Point mutations in a helical minibinder against an archaeal universal stress protein

The target was a universal stress protein from a Candidatus Jordarchaeia archaeon.

Target sequence: MYRKIMVATDGSEHSVKAVDHAIKLCKSTGAELLAVSVVNMDAFSCMEESDRDVYCKVQNALEKRANDILNDVEKKANKENVLVKKIIQMGDPAEVVVELAKREGADLIVIGTRGLLGVKRVVLGSHAEKIVRWSSVPVLVVR

Starting binder: MSQAEEFLEILRFFERKMAKYERIVKRLEKEGSPEALREAKKYKKRYEKVAVFYDAAKDIYEDYKEEENQ

Predicted structure:
């Protein structure tokens, strides 16, 4: 039985499916939803100082997009009478998701097979794999 | 300048940076020494990290462009 269900989302098609499943589970179990979006900061590690303004513009737009994504999740959850808490955090997606689940007392982590800030031209599913390995709570991977 | 136009310029910036890294990698792989190959791997990682921001900027650009078209 779940009381707090976390879903991680970046607005991608795969993560939207994960959100829909998480809301269904919250509705059927009475759990509250923790909706998390992680802004990946890896690109800043190779940033040249002269490029900082361009990188910051992208970061600011990503933060705004993350907020918009989570507002849409909140709207969906509210339609189903599911209590939702929204969290945006900077960092490595897998580390942030696992650490937040512990801190917030989540009983279940729901993720898509990809889309946790994984790029289409890089490794698919690497964040999901790490979350499954590192999590101390059950992980539901939605295809 | 619109938000879409601003992000198109950002896309072009990242495209130039990725092209620069590709040229560096090709040059180092042609040299072929163990040191050159290690350095090439470093620039391949830089390329991959910039590609993350390029893909994100492209998605943002497409959102802004869609908003302009209603």
């Amino acid at each position: 039985m779940y009381r707090k269900i976390m879903v991680a989302t970046d607005g991608s098609e795969h993560s939207v499916k994960a959100v829909d499943h998480a809301i269904k589970l919250c509705k059927s179990t009475g759990a509250e939803l923790l909706a998390v979006s992680v802004v990946n900061m890896d690109a800043f590690s190779c940033m040249e100082e002269s490029d900082r303004d361009v990188y910051c513009k992208v970061q600011n737009a990503l933060e705004k997009r993350a907020n918009d994504i989570l507002n849409d999740v909140e709207k969906k959850a509210n339609k189903e009478n599911v209590l939702v808490k929204k969290i945006i955090q900077m960092g490595d997606p897998a580390e942030v998701v696992v650490e937040l689940a512990k801190r917030e007392g989540a009983d279940l982590i729901v993720i898509g097979t990809r889309g946790l800030l994984g790029v289409k031209r890089v490794v698919l599913g690497s964040h999901a794999e790490k979350i499954v390995r590192w999590s101390s709570v059950p992980v539901l991977v939605v295809r | 300048m619109s938000q879409a136009e601003e992000f198109l310029e950002i896309l072009r910036f990242f495209e130039r940076k990725m092209a620069k890294y590709e040229r560096i990698v090709k040059r180092l792989e042609k040299e072929g020494s163990p040191e050159a190959l290690r350095e090439a791997k470093k620039y391949k990682k830089r390329y991959e990290k910039v590609a993350v921001f390029y893909d994100a900027a492209k998605d943002i650009y497409e959102d802004y462009k869609e908003e302009e078209n209603q």

All structures here, and all gains, losses and ties, were computed rather than measured.

The first design combined D59S and I60L in the binder's second helix, and it outperformed the start in silico. D59 had formed a salt bridge with the target's R65, which serine replaced with a hydrogen bond. Leucine kept isoleucine's contacts with the target's A61 and L62 and also reached R65, whose long aliphatic stem can support nonpolar packing. Either mutation could have supplied the gain, and both went into the current lead.

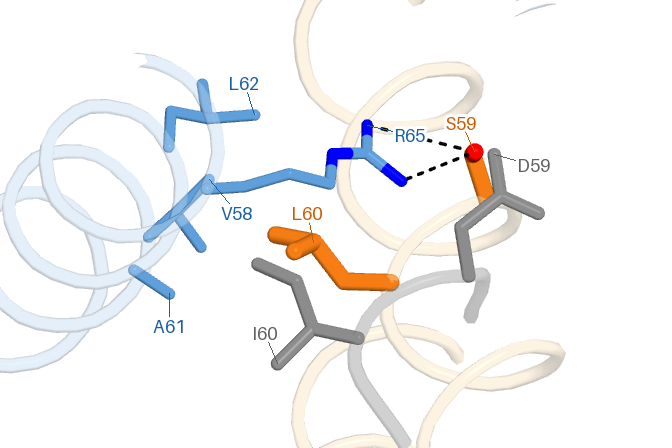
I60L and D59S beside the target's A61, L62 and R65, with old side chains gray, new ones orange and target residues blue. Throughout, dashed lines are the polar contacts of just the one model drawn; the text counts only contacts that most of the models share.

V52K with F53Y was predicted to be strongly deleterious. V52 had only grazed the target's N40, whereas F53 had nestled among its M41, A43, F44, Y55 and V58. The variant could not be placed reliably, so it was unclear whether the added charge, the hydroxyl or their combination was responsible.

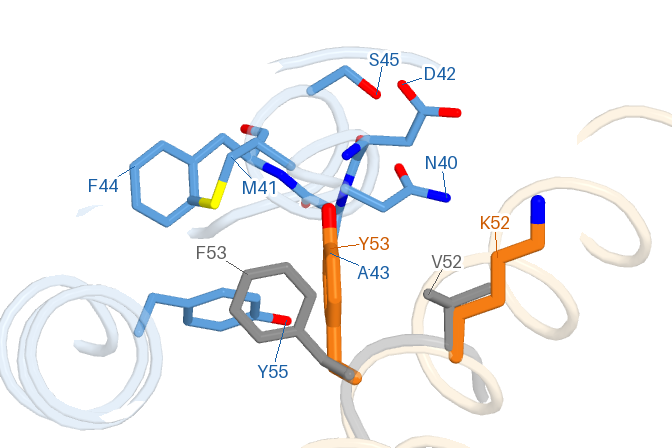
F53Y and V52K laid onto the earlier pose, near the target's N40, M41, A43 and Y55.

Pairing F53Y with R46L came out neutral in the prediction. Tyrosine stayed against the target's M41, A43 and Y55 but lost F44 and V58. Leucine only brushed the target's C46, where arginine had packed, and the binder's K49 left the target's D42. The site evidently could accommodate tyrosine in this setting, but the current lead stayed.

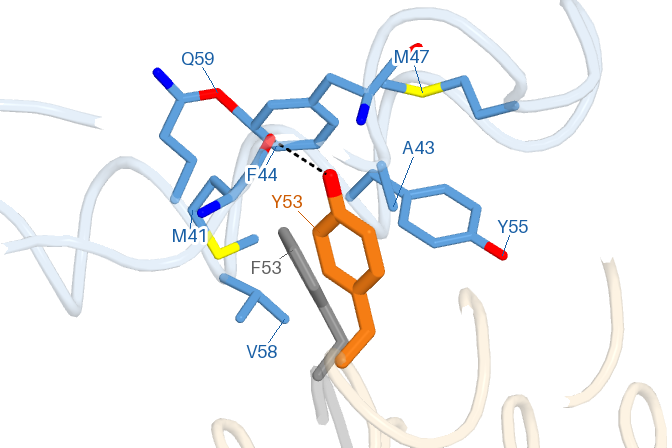
F53Y among the target's M41, A43, F44, Y55 and V58.

A56V plus L60R scored far below the current lead. A56 had sat against the target's L62, and L60 against its A61, L62 and R65. No dependable pose emerged. Valine may have crowded a tight spot, or arginine may have put positive charge on a nonpolar patch beside the target's own arginine.

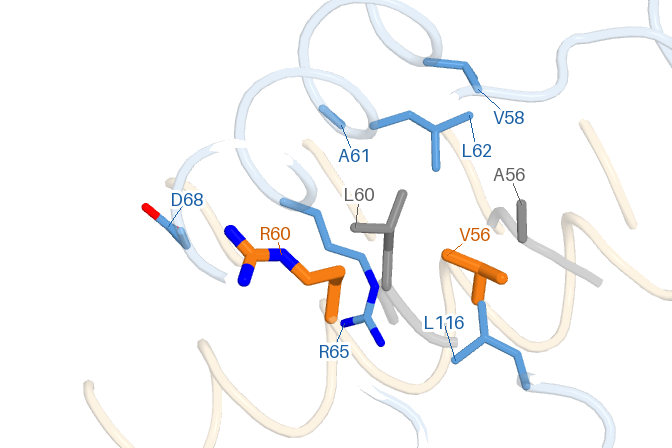
L60R and A56V near the target's A61, L62 and R65.

The design with L60E and D63Q was expected to be a much weaker binder. It gave up both the leucine covering the target's A61 and L62 and the aspartate paired with its R65, and its placement was uncertain. Glutamate might seem a good partner for R65, but burying it against nonpolar residues would be costly, while glutamine cannot form a salt bridge.

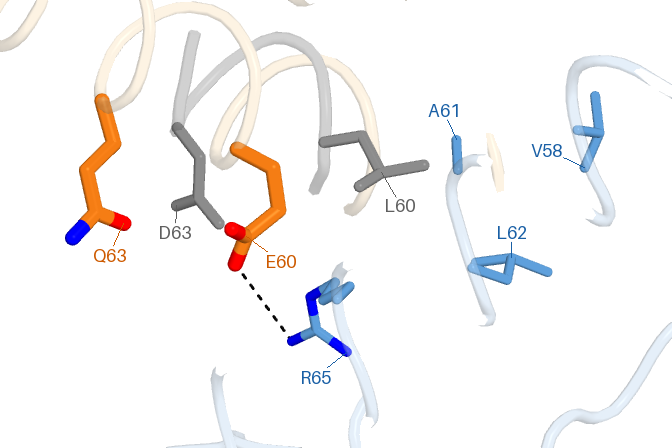
L60E and D63Q near the target's A61, L62 and R65.

R46W together with L60I scored level with the current lead. Tryptophan lay against the target's C46, as arginine had. Isoleucine held the target's A61 and L62 but not R65, which gained a hydrogen bond from the backbone of the binder's S59. Position 60 seemed to accept either aliphatic isomer, and neither mutation was kept.

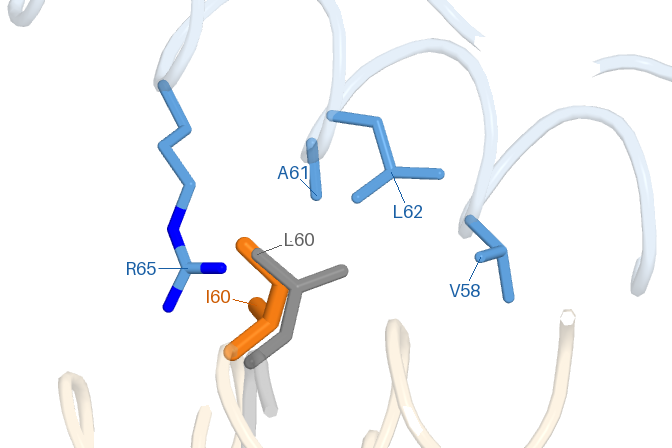
L60I beside the target's A61, L62 and R65.

In the first helix, F7W and I10V underperformed in silico. Tryptophan added the target's K57 to phenylalanine's contacts with V58 and A61. The shorter valine, however, kept only K57 and lost V54 and V58, while the binder's L60 slipped off the target's L62. Thinner coverage of these hydrophobic residues was a plausible cause, though either mutation could have contributed.

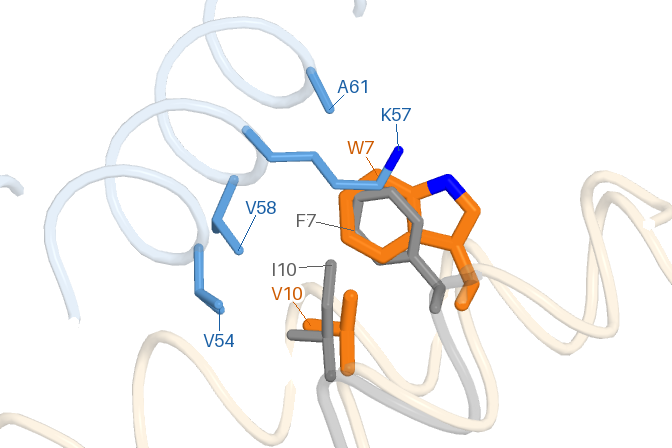
F7W and I10V against the target's V54, K57, V58 and A61.

F13Y with D63E was predicted to be neutral. Tyrosine preserved the ring's packing against the target's D51 and V54 and added a hydrogen bond to D51, and glutamate maintained the salt bridge to the target's R65. The extra bond brought no net gain, perhaps because water serves an exposed aspartate equally well. The current lead was unchanged.

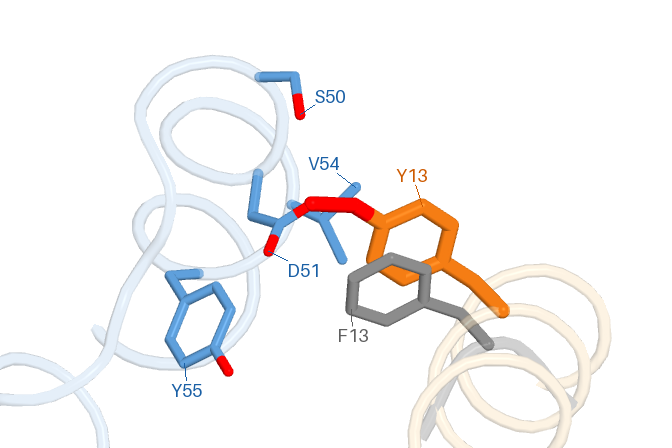
F13Y next to the target's D51 and V54.

Next came K49S and V52K, which scored above the current lead. K49 had touched the target's D42, A43 and C46 and hydrogen-bonded to its S45, whereas serine only skimmed D42 and C46. Position 52 exchanged a faint contact with the target's N40 for one with M41. These sparser contacts did not explain the gain, though it showed that V52K was not harmful in every setting. Both mutations were carried forward.

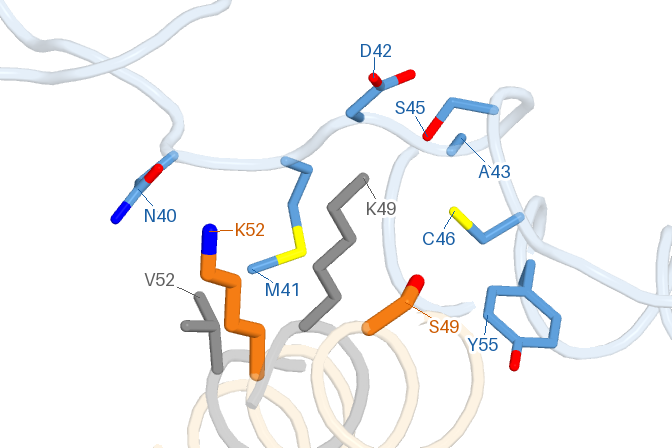
K49S and V52K near the target's N40, M41, D42 and C46.

R46I combined with F53Q underperformed badly in silico. In the current lead, R46 now formed a salt bridge with the target's E48, and F53 covered its M41, A43, Y55 and V58. The variant had no trustworthy pose. A polar amide probably suited that greasy site poorly, although the loss of arginine's charge may also have mattered.

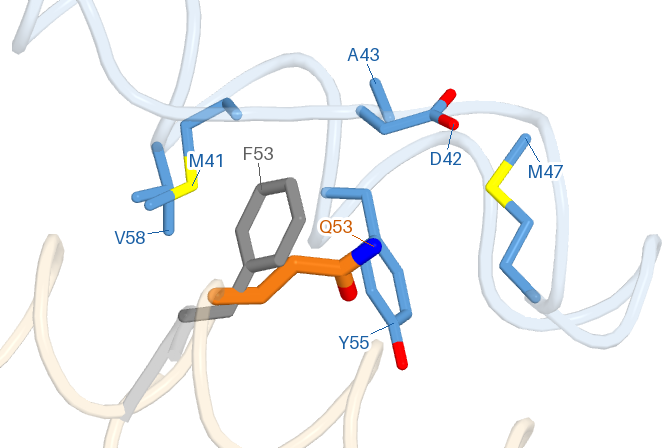
F53Q laid onto the earlier pose, among the target's M41, A43, Y55 and V58.

With R46D and F53E, the prediction was for a far weaker binder. Again the complex could not be modelled with confidence. Aspartate would face the target's acidic E48, and glutamate would bury a charge where phenylalanine had been, so both were plausible liabilities.

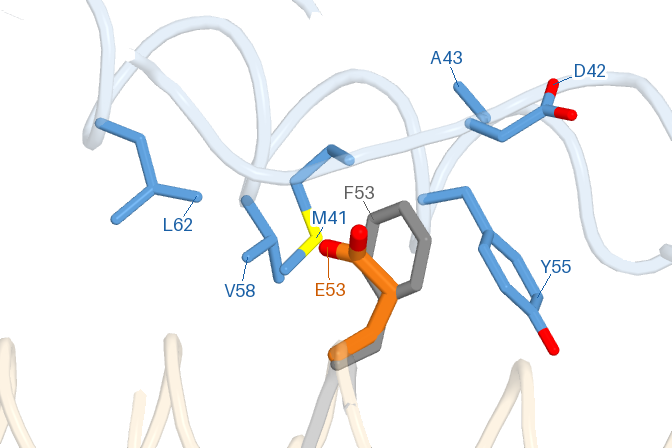
F53E laid onto the earlier pose, near the target's M41, A43, Y55 and V58.

A56L and Y64H together were predicted to be highly deleterious. Leucine reached the target's L117 as well as L62, while histidine lost tyrosine's light touch on the target's A61. The binder's S49 gained a hydrogen bond to the target's A43 backbone, but the binder's F7 and K20 lost the target's V58 and E48, respectively. As with valine earlier, extra bulk at 56 may have disturbed how the helices sat, though neither substitution was tested alone.

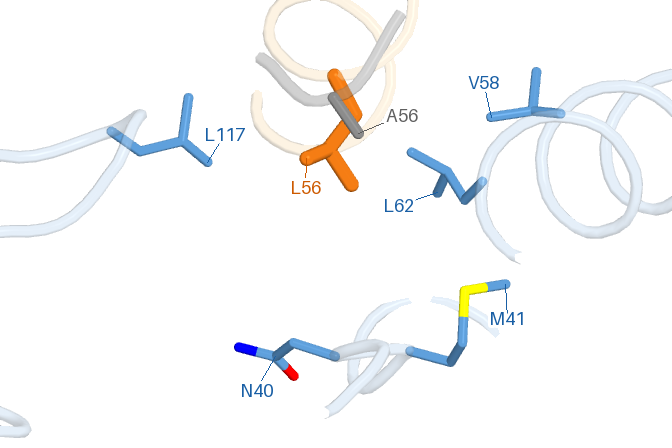
A56L near the target's L62 and L117.

V50A plus Y64A scored about the same as the current lead. Alanine 50 brushed the target's Y55 as valine had, and alanine 64 made no lasting contact. Elsewhere, the binder's K17 gained packing with the target's D51 and its R46 bonded to the target's C46 backbone, while the E6 salt bridge to the target's K57 and the F7 contact with its V58 disappeared. Tolerance of alanine at 64 pointed toward A56L as the previous design's problem. Neither alanine was retained.

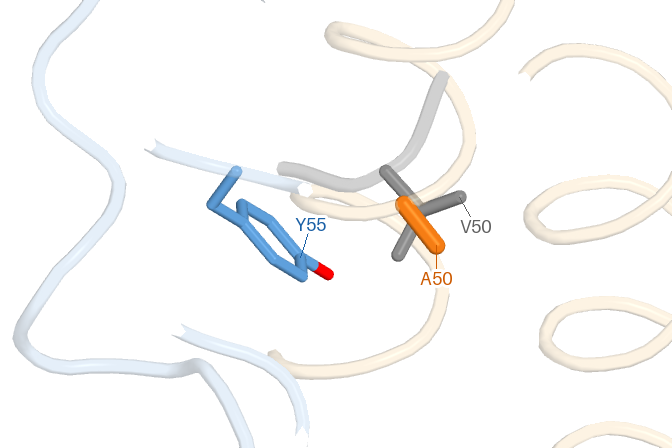
V50A beside the target's Y55.

The combination of K45F and F53M was predicted to be beneficial. Phenylalanine rested against the target's C46, which lysine had hardly reached. Methionine kept the target's A43, Y55 and V58 while releasing M41. The binder's S49 now hydrogen-bonded to the target's A43 backbone and Y55, and its R46 packed against the target's E48, although its K20 lost the salt bridge there. A flexible hydrophobe at 53 and a ring over the cysteine may have let the helix settle more snugly. The credit could not be divided, and this became the current lead.

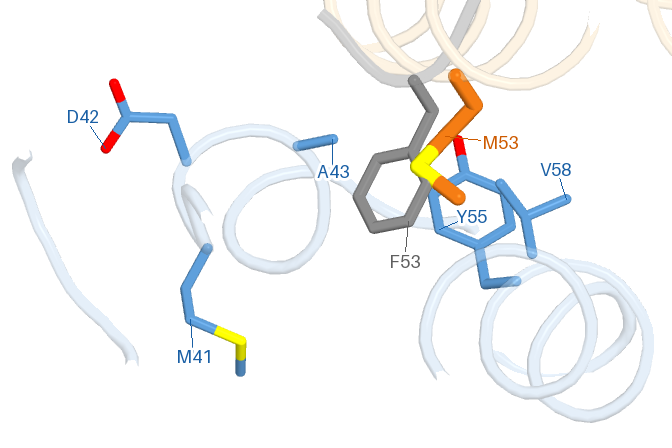
F53M among the target's M41, A43, Y55 and V58.

F14T with D63E scored well below the current lead, by a large margin. F14 had spanned the target's V54, Y55 and V58, and D63 had paired with its R65. The variant's pose was unreliable. Since D63E had appeared in a neutral design, the likelier culprit was the small, polar threonine leaving a hydrophobic patch uncovered.

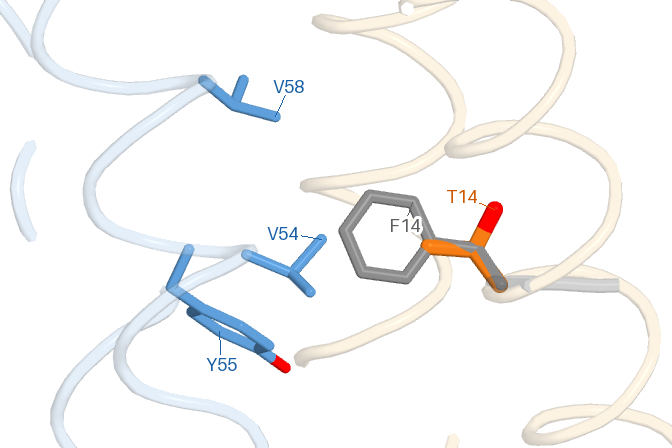
F14T laid onto the earlier pose, facing the target's V54, Y55 and V58.

For K52M and L60E, the expectation was a much weaker binder. K52 had by now come to rest on the target's A43, and L60 still covered its A61, L62 and R65. No convincing pose was found. Methionine could not be cleared, but this echoed the earlier designs with a charge at 60, suggesting that the position needed a hydrophobe.

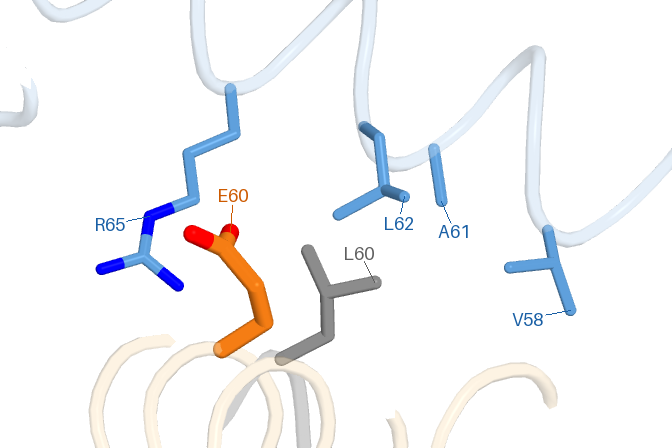
L60E near the target's A61, L62 and R65.

S49T paired with K52V underperformed in silico. Threonine still touched the target's A43 and C46 but lacked serine's hydrogen bonds to the A43 backbone and Y55. Valine contacted A43 as lysine had. The binder's M53 gained the target's F44, but its E6 stopped packing against the target's K57, and its V50 backbone lost a bond to the target's Y55. Threonine's methyl group may have misaligned the hydroxyl, although K52V could have shared the blame.

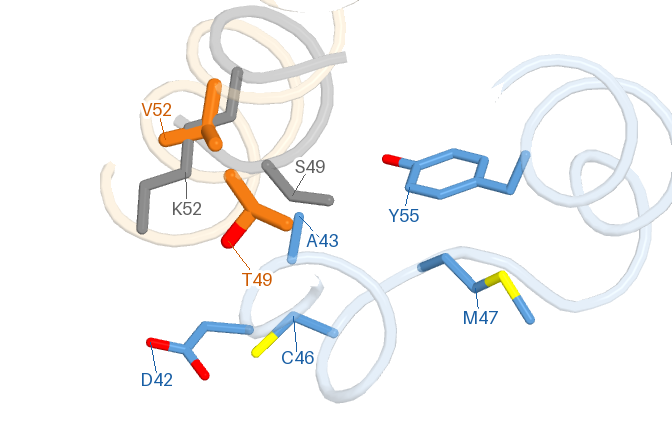
S49T and K52V near the target's A43, C46 and Y55.

The best design overall therefore carried K45F, K49S, V52K, F53M, D59S and I60L. It scored far above the start, with a confidently predicted interface.

Final binder: MSQAEEFLEILRFFERKMAKYERIVKRLEKEGSPEALREAKKYKFRYESVAKMYDAAKSLYEDYKEEENQ

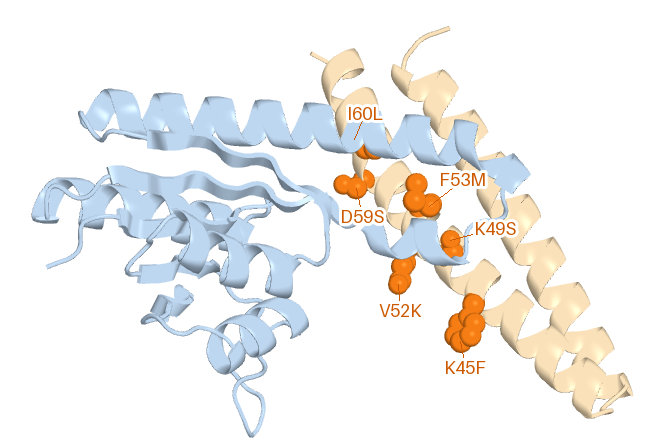
The final complex, with the target pale blue, the binder pale orange and side chains that differ from the start as orange spheres.

For this target, the predictions favored a hydrophobic core running across both binder helices. The binder's F7, I10, F13 and F14 covered the target's V54, Y55, V58 and A61. Position 53 did best as methionine or an aromatic against the target's A43, Y55 and V58, position 56 as alanine against its L62, and position 60 as leucine or isoleucine against its A61 and L62. The best design also placed phenylalanine 45 on the target's C46, lysine 52 on its A43, and serine 49 within hydrogen-bonding reach of its A43 backbone and Y55.

Around that core, the models favored complementary polar groups: the binder's E6 for the target's K57, K17 and Y21 for its acidic E48 and D51 region, and S59 plus an acid at 63 for its R65. Binder positions 46, 50 and 64 appeared more forgiving. Though always inferred from paired mutations, the things to avoid were charge at 53 or 60, an amide at 53, bulk at 56, smaller side chains at 10 or 14, and possibly branching at 49.